Q: What is the target, and where does the binder sit?

A: It is AraG, an arabinose import ATP-binding protein from Pseudomonadota, or a portion of it. The site consists of largely hydrophobic strands with neighbouring loops and helices. All structures and outcomes here are computed predictions, not measurements.

Q: The target sequence is: MTTTAPADRAAILQVRGIGKAYGPVTVLQDVDLDVRRGEVLALLGENGAGKSTISSIIAGLVKPTTGTMTWQGQPHAPANPAAALATGIGLIHQEMRLLPDLSVAENVFVGRLPTKGGRVDRALINRLAAEQLHRLGLDIAPTTLVRDLRVAAQQQVEIAKR

The starting minibinder is: SNYLYHIAALPMFVVEKIVKELEKEGFEVNVLELDGKEEPAGLYIIIVDFDENKNEEEQIKLVLSKIDKVLKDYYGEGNYRLRYKYQ

Each variant is compared with the parent, the best design so far. What does V31L+L34W+L43H do?

A: It is predicted to destabilize the complex. In the parent, binder V31 rests on target I92, L34 on target L13, V35, W71 and I89, and L43 on target I12 and R37. Larger side chains may crowd these strand positions, but the variant cannot be placed reliably, and no single substitution can be blamed.

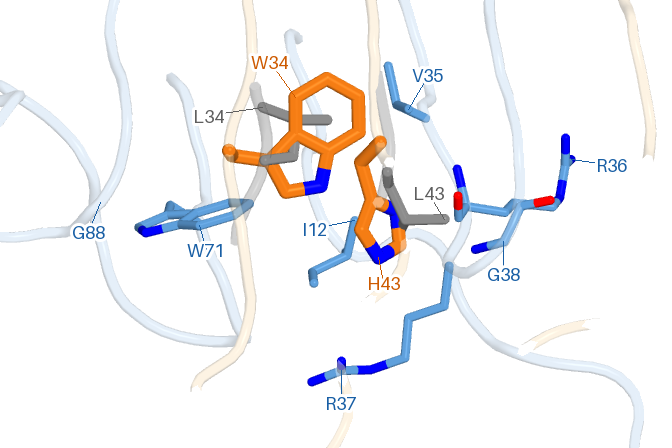
L34W+L43H near target I12, V35, R37 and W71, with old side chains gray, new ones orange and target residues blue. Dashes in these pictures mark polar contacts in a single prediction; a bond that most other predictions lack is treated as absent in the text.

Q: What about R83M?

A: This is expected to hurt. R83, in the binder's third strand, forms a salt bridge with target E39 and a hydrogen bond to the backbone of target D34. Methionine can replace neither, a plausible cause, though its pose is uncertain.

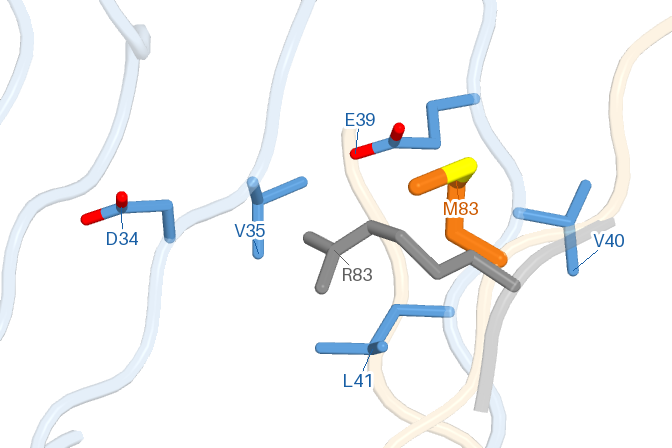
R83M laid onto the parent's pose, near target D34, E39 and L41.

Q: And Q87F?

A: It is predicted to stabilize the complex greatly, and becomes the parent. The terminal glutamine lies against target L43 and pairs with the backbone of target L44. Phenylalanine keeps both contacts and adds target V31, G50, K51 and I54. The ring may suit this partly hydrophobic patch, but the pose also shifts, so the gain need not come from that packing alone.

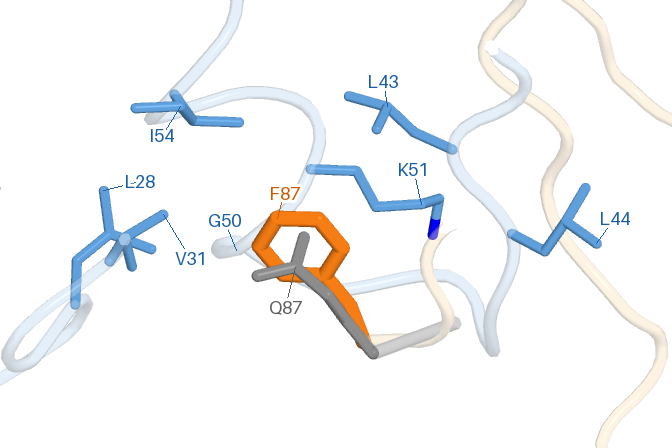
Q87F near target V31, L43, K51 and I54, with the old binder laid onto the new pose.

Q: How does E33Y+I45T+F87A fare?

A: It is expected to hurt badly. In the parent, binder E33 touches target I92, and I45 sits on target V35, L41 and L43. A polar threonine there, a bulky tyrosine or the missing ring could each contribute; no dependable pose emerges to tell.

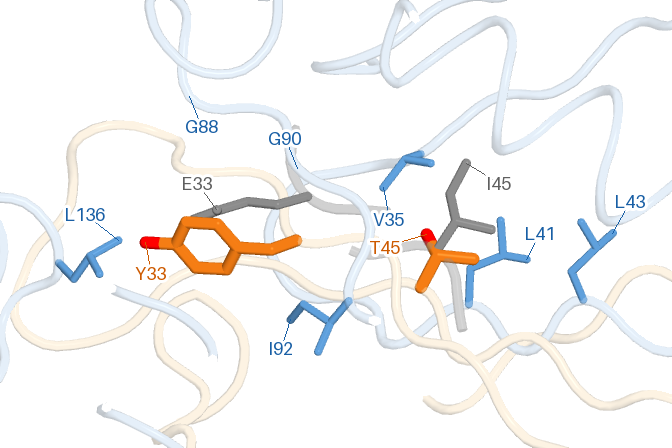
E33Y+I45T near target V35, L41, L43 and I92.

Q: What happens with E16L+Y44W+E52D?

A: Predicted stability stays about level. Binder position 16 trades a faint contact with target I159 for packing on P100, position 44 moves from target I92 to V151, and position 52 remains an acid beside target E46. The exchanges may simply balance.

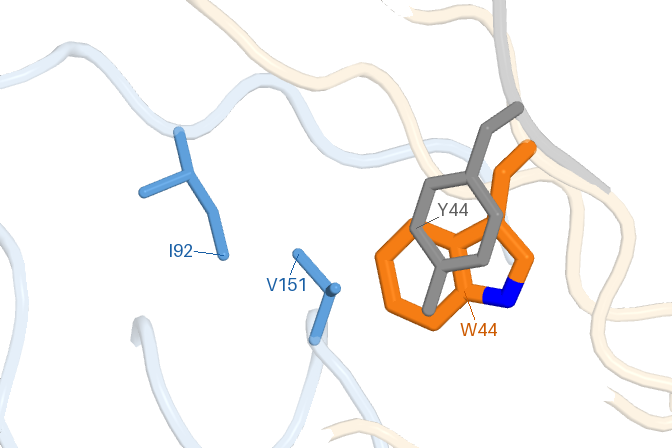
Y44W with target I92 and V151.

Q: And L43V?

A: Little difference is expected. The binder's leucine leans on target I12 and R37, whereas the shorter valine only grazes the region around R37. That packing seems dispensable.

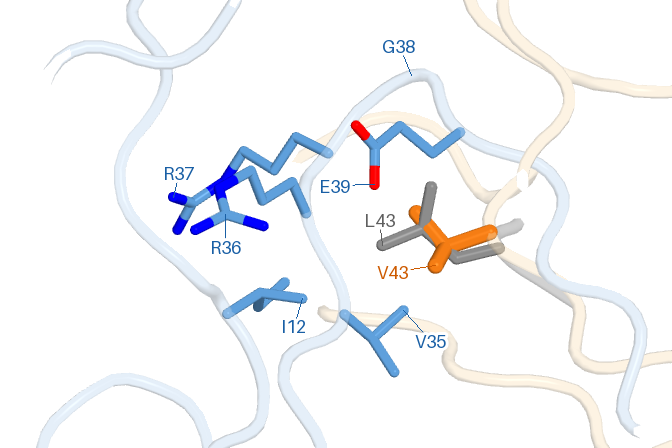
L43V near target I12 and V35 through E39.

Q: What of S1N+L10I+F13M?

A: It is expected neither to help nor to hurt. Binder position 1 stays free of lasting contacts, loop residue I10 gains target V40, and helix position 13 lets go of target I159.

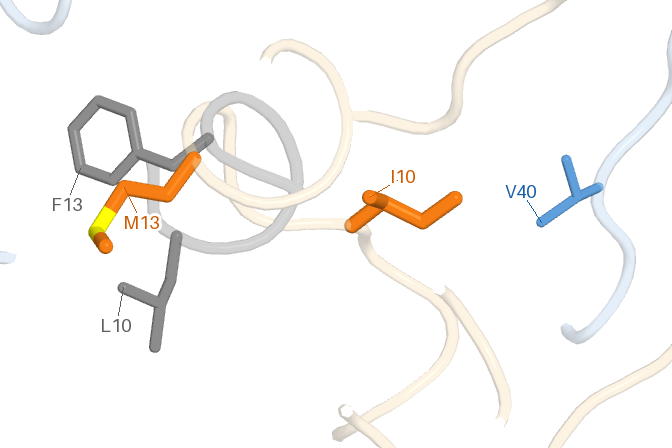
L10I+F13M with target V40, the old binder laid onto the new pose.

Q: How does I45M+D49W+K85W compare?

A: It is predicted to destabilize the complex severely. All three sit in the binder's strands: I45 rests on target V35, L41 and L43, D49 touches target N47 and forms a salt bridge with target K51, and K85 pairs with the backbone of target A42 and L44. Tryptophan cannot keep the salt bridge, and two such bulky rings may disturb the strand pairing. With no trustworthy pose for the variant, each substitution's share is unknown.

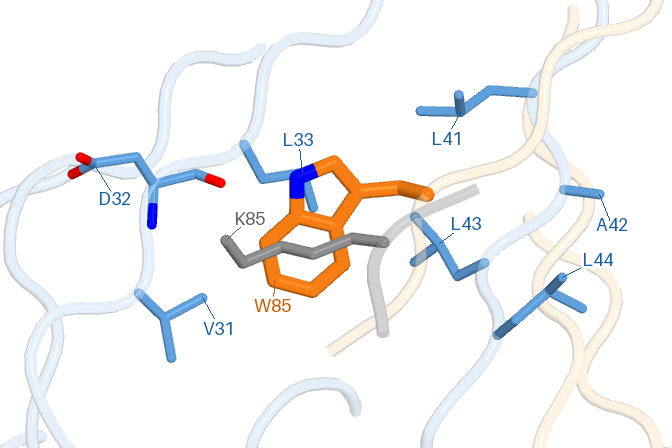
K85W near target D32, L33, A42, L43 and L44.

Q: What does L71V do?

A: This substitution is predicted to destabilize the complex. L71 reaches from the binder's second helix to target V40, which valine hardly touches. The hydrophobic contact probably needs leucine's length.

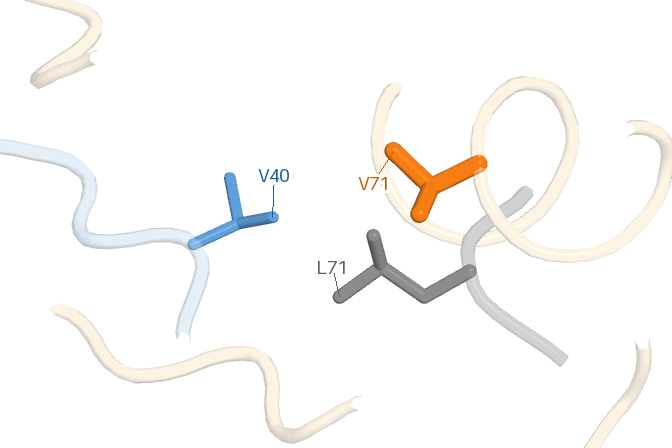
L71V beside target V40.

Q: And F13E?

A: No real change is predicted. The binder loses position 13's contact with target I159 and M12's with target I92, suggesting that these first-helix contacts contribute little.

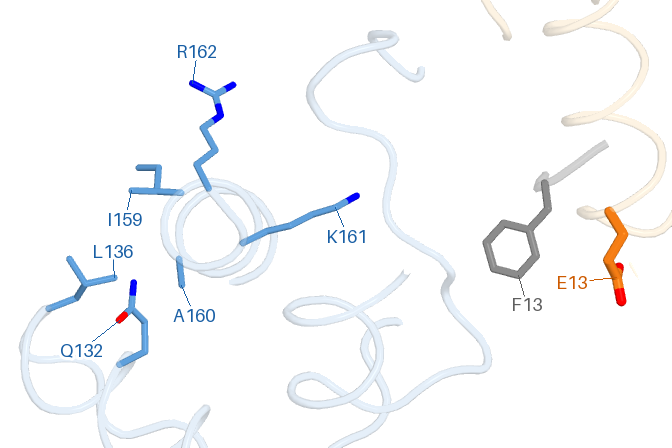
F13E with target L136, I159, K161 and R162.

Q: How about E23Q+G36P+L43S?

A: Together they are expected to help greatly, and all are carried forward. Binder S43 gives up leucine's packing for hydrogen bonds to the backbone of target R36, G38 and E39. Binder P36 now covers target I12, whereas glycine only skimmed target W71 and Q72. Position 23 still just brushes target Q94. A small hydroxyl plausibly suits the target's turn, and proline may stiffen the binder's loop, but neither effect is isolated.

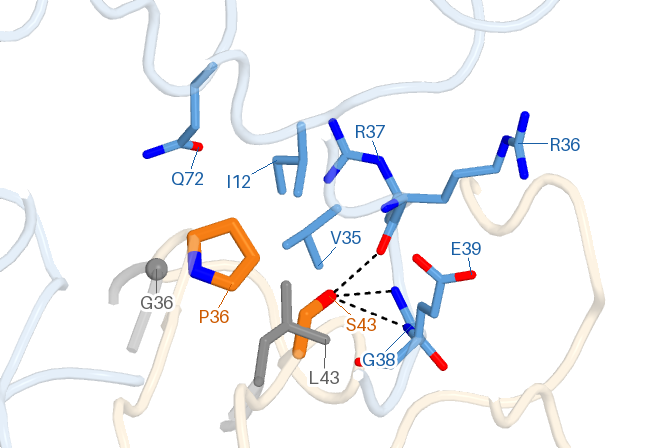
G36P+L43S near target I12, R36, G38, E39 and Q72.

Q: What comes of N2Y+D35Y+F50S?

A: The combination is predicted to destabilize the complex. Binder position 2 has no lasting contact either way, and Y35 keeps the backbone bond to target G88 but loses the packing there. Binder S50 hydrogen-bonds to the backbone of target G45 and E46 but abandons target L44, as do binder V48 and I60. Although binder V63 moves in, poorer burial of that leucine may be the cost.

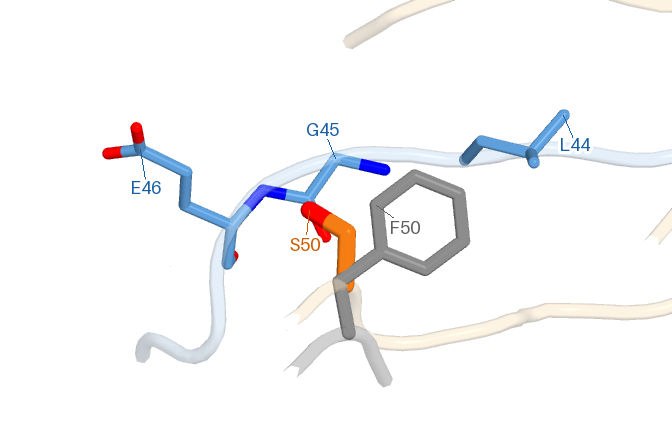
F50S beside target L44, G45 and E46.

Q: And G42M?

A: The prediction is essentially unchanged. Either residue in this binder loop only skims target G38 and E39, so the added side chain seems to find nothing to hold.

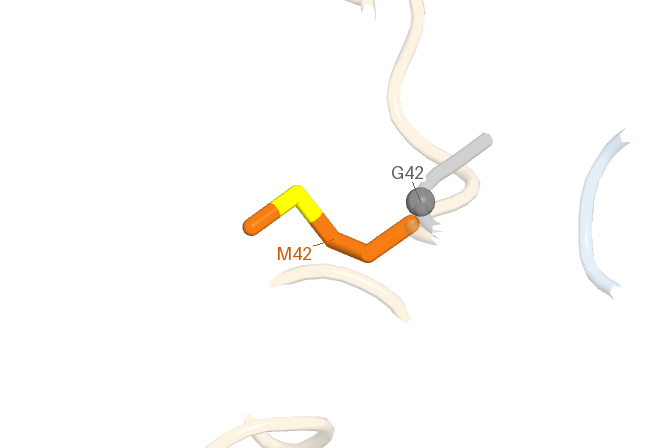
G42M, with no target residue near enough to be drawn.

Q: What does M12Y do?

A: It is expected to be neutral. Methionine rests on target I92, which tyrosine scarcely reaches, while binder L32 exchanges target S55 for I89.

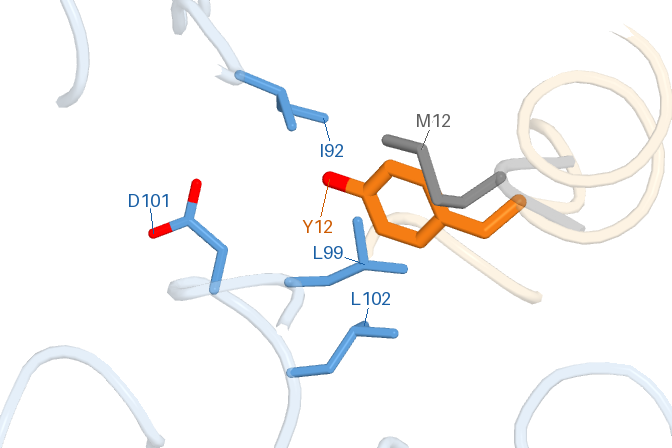
M12Y near target I92, L99 and L102, with the old binder laid onto the new pose.

Q: What about F87Q?

A: Predicted stability hardly moves, and the parent keeps F87. Glutamine retains the backbone bond to target L44 but loses the ring's packing, including target L28, V31, L43 and I54. The contacts don't explain why reversing a large gain costs so little; perhaps the substitutions adopted since make the ring less necessary.

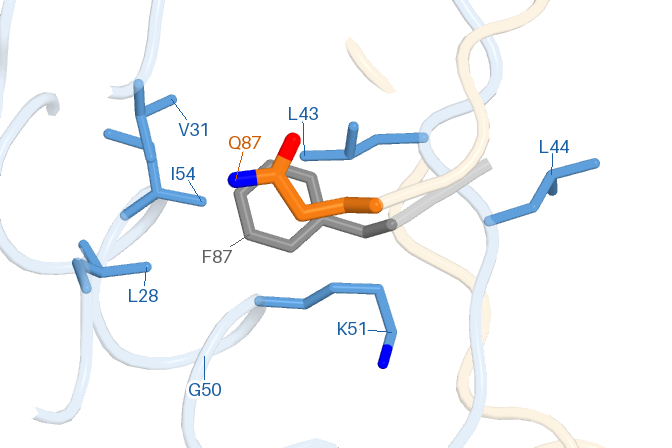
F87Q near target L28, V31, L43 and I54.

Q: And E16L+E39P+I45V?

A: This variant is predicted to match the parent, roughly. Binder positions 16 and 39 make no persistent contact before or after. Binder V45 keeps target L43 and swaps target V35 for L41, so a smaller hydrophobic residue appears adequate.

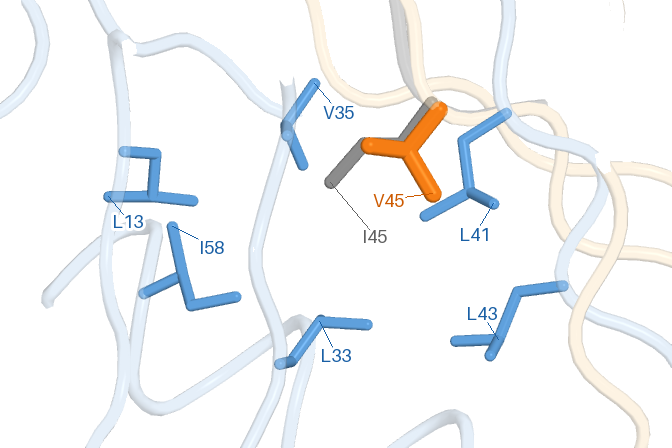
I45V among target V35, L41 and L43.

Q: How does F13I+G42V+F50L fare?

A: It is predicted to stabilize the complex and becomes the parent. Like phenylalanine, binder L50 covers target L44 and G45 and bonds to the G45 backbone. Position 13 stays off the interface, and 42 at its fringe. Elsewhere, binder V15 gains target I92, and binder V31 gains packing and a backbone bond with target H93. Those additions may explain the benefit, but which substitution causes them is unclear.

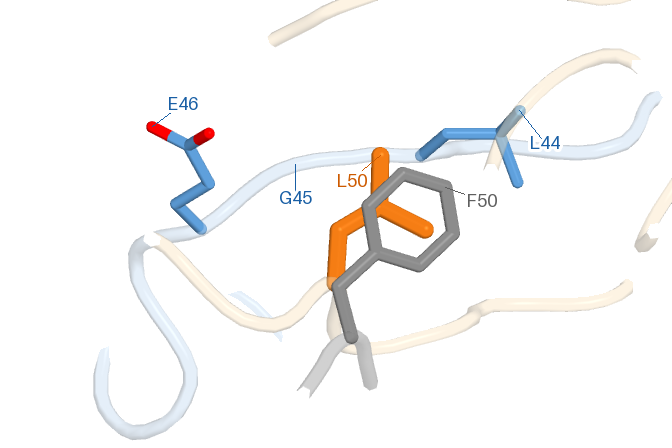
F50L beside target L44, G45 and E46.

Q: And I7V?

A: No appreciable effect is expected, so I7 stays. Valine loses this binder loop's contact with target G38, and binder S43 loses its bond to target E39, apparently at little cost.

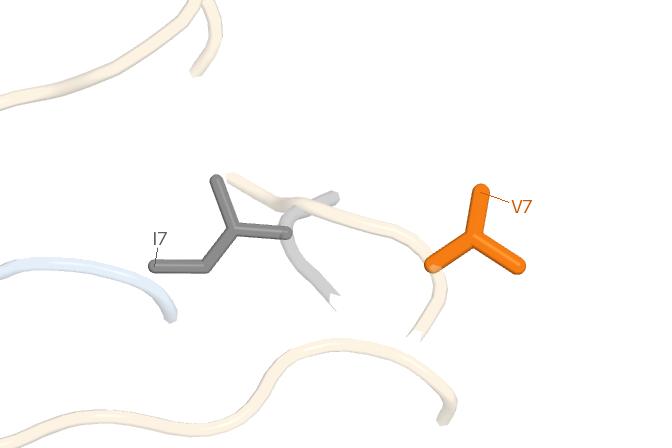
I7V, with the old binder laid onto the new pose and no target residue near enough to be drawn.

Q: Which design is best overall?

A: The one carrying F13I+E23Q+G36P+G42V+L43S+F50L+Q87F. Relative to the start, these are predicted to stabilize the complex greatly, and the interface is modelled with confidence.

Its sequence is: SNYLYHIAALPMIVVEKIVKELQKEGFEVNVLELDPKEEPAVSYIIIVDLDENKNEEEQIKLVLSKIDKVLKDYYGEGNYRLRYKYF

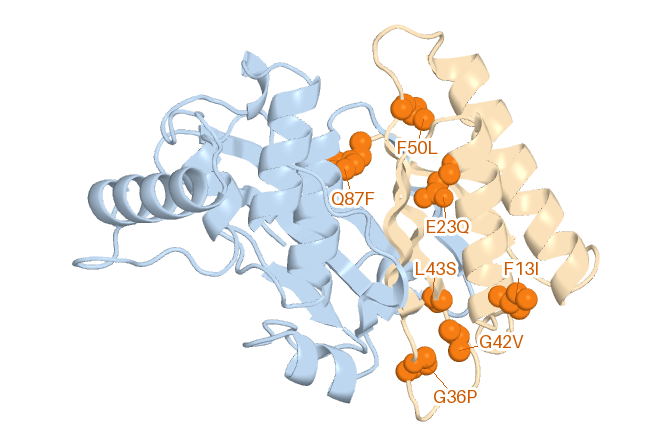
The whole complex, with the target pale blue, the binder pale orange and side chains that differ from the start as orange spheres.

Q: What does this target want from a binder?

A: The predictions favor strands that pair with the target's backbone: binder residues 44 to 50 and 81 to 87 along target E39 to G45, and binder 31 to 35 along target G88 to H93. They favor hydrophobic cover over that pairing, with leucine at binder 71 reaching target V40, leucine or phenylalanine at 50 on target L44, and isoleucine or valine at 45. Phenylalanine at 87 is expected to help greatly in one background but is dispensable in another.

Among polar contacts, they favor binder R83 facing target E39, and binder S43 against the target's turn, though serine's benefit appears only alongside Q23 and P36. Binder positions 12, 13, 16 and 42 look tolerant. The predictions argue against shortening L71 or replacing R83 with methionine. Less certainly, since these come only in combinations, they disfavor small polar residues at 45 and 50 and bulky aromatics at strand positions 33, 34, 49 and 85.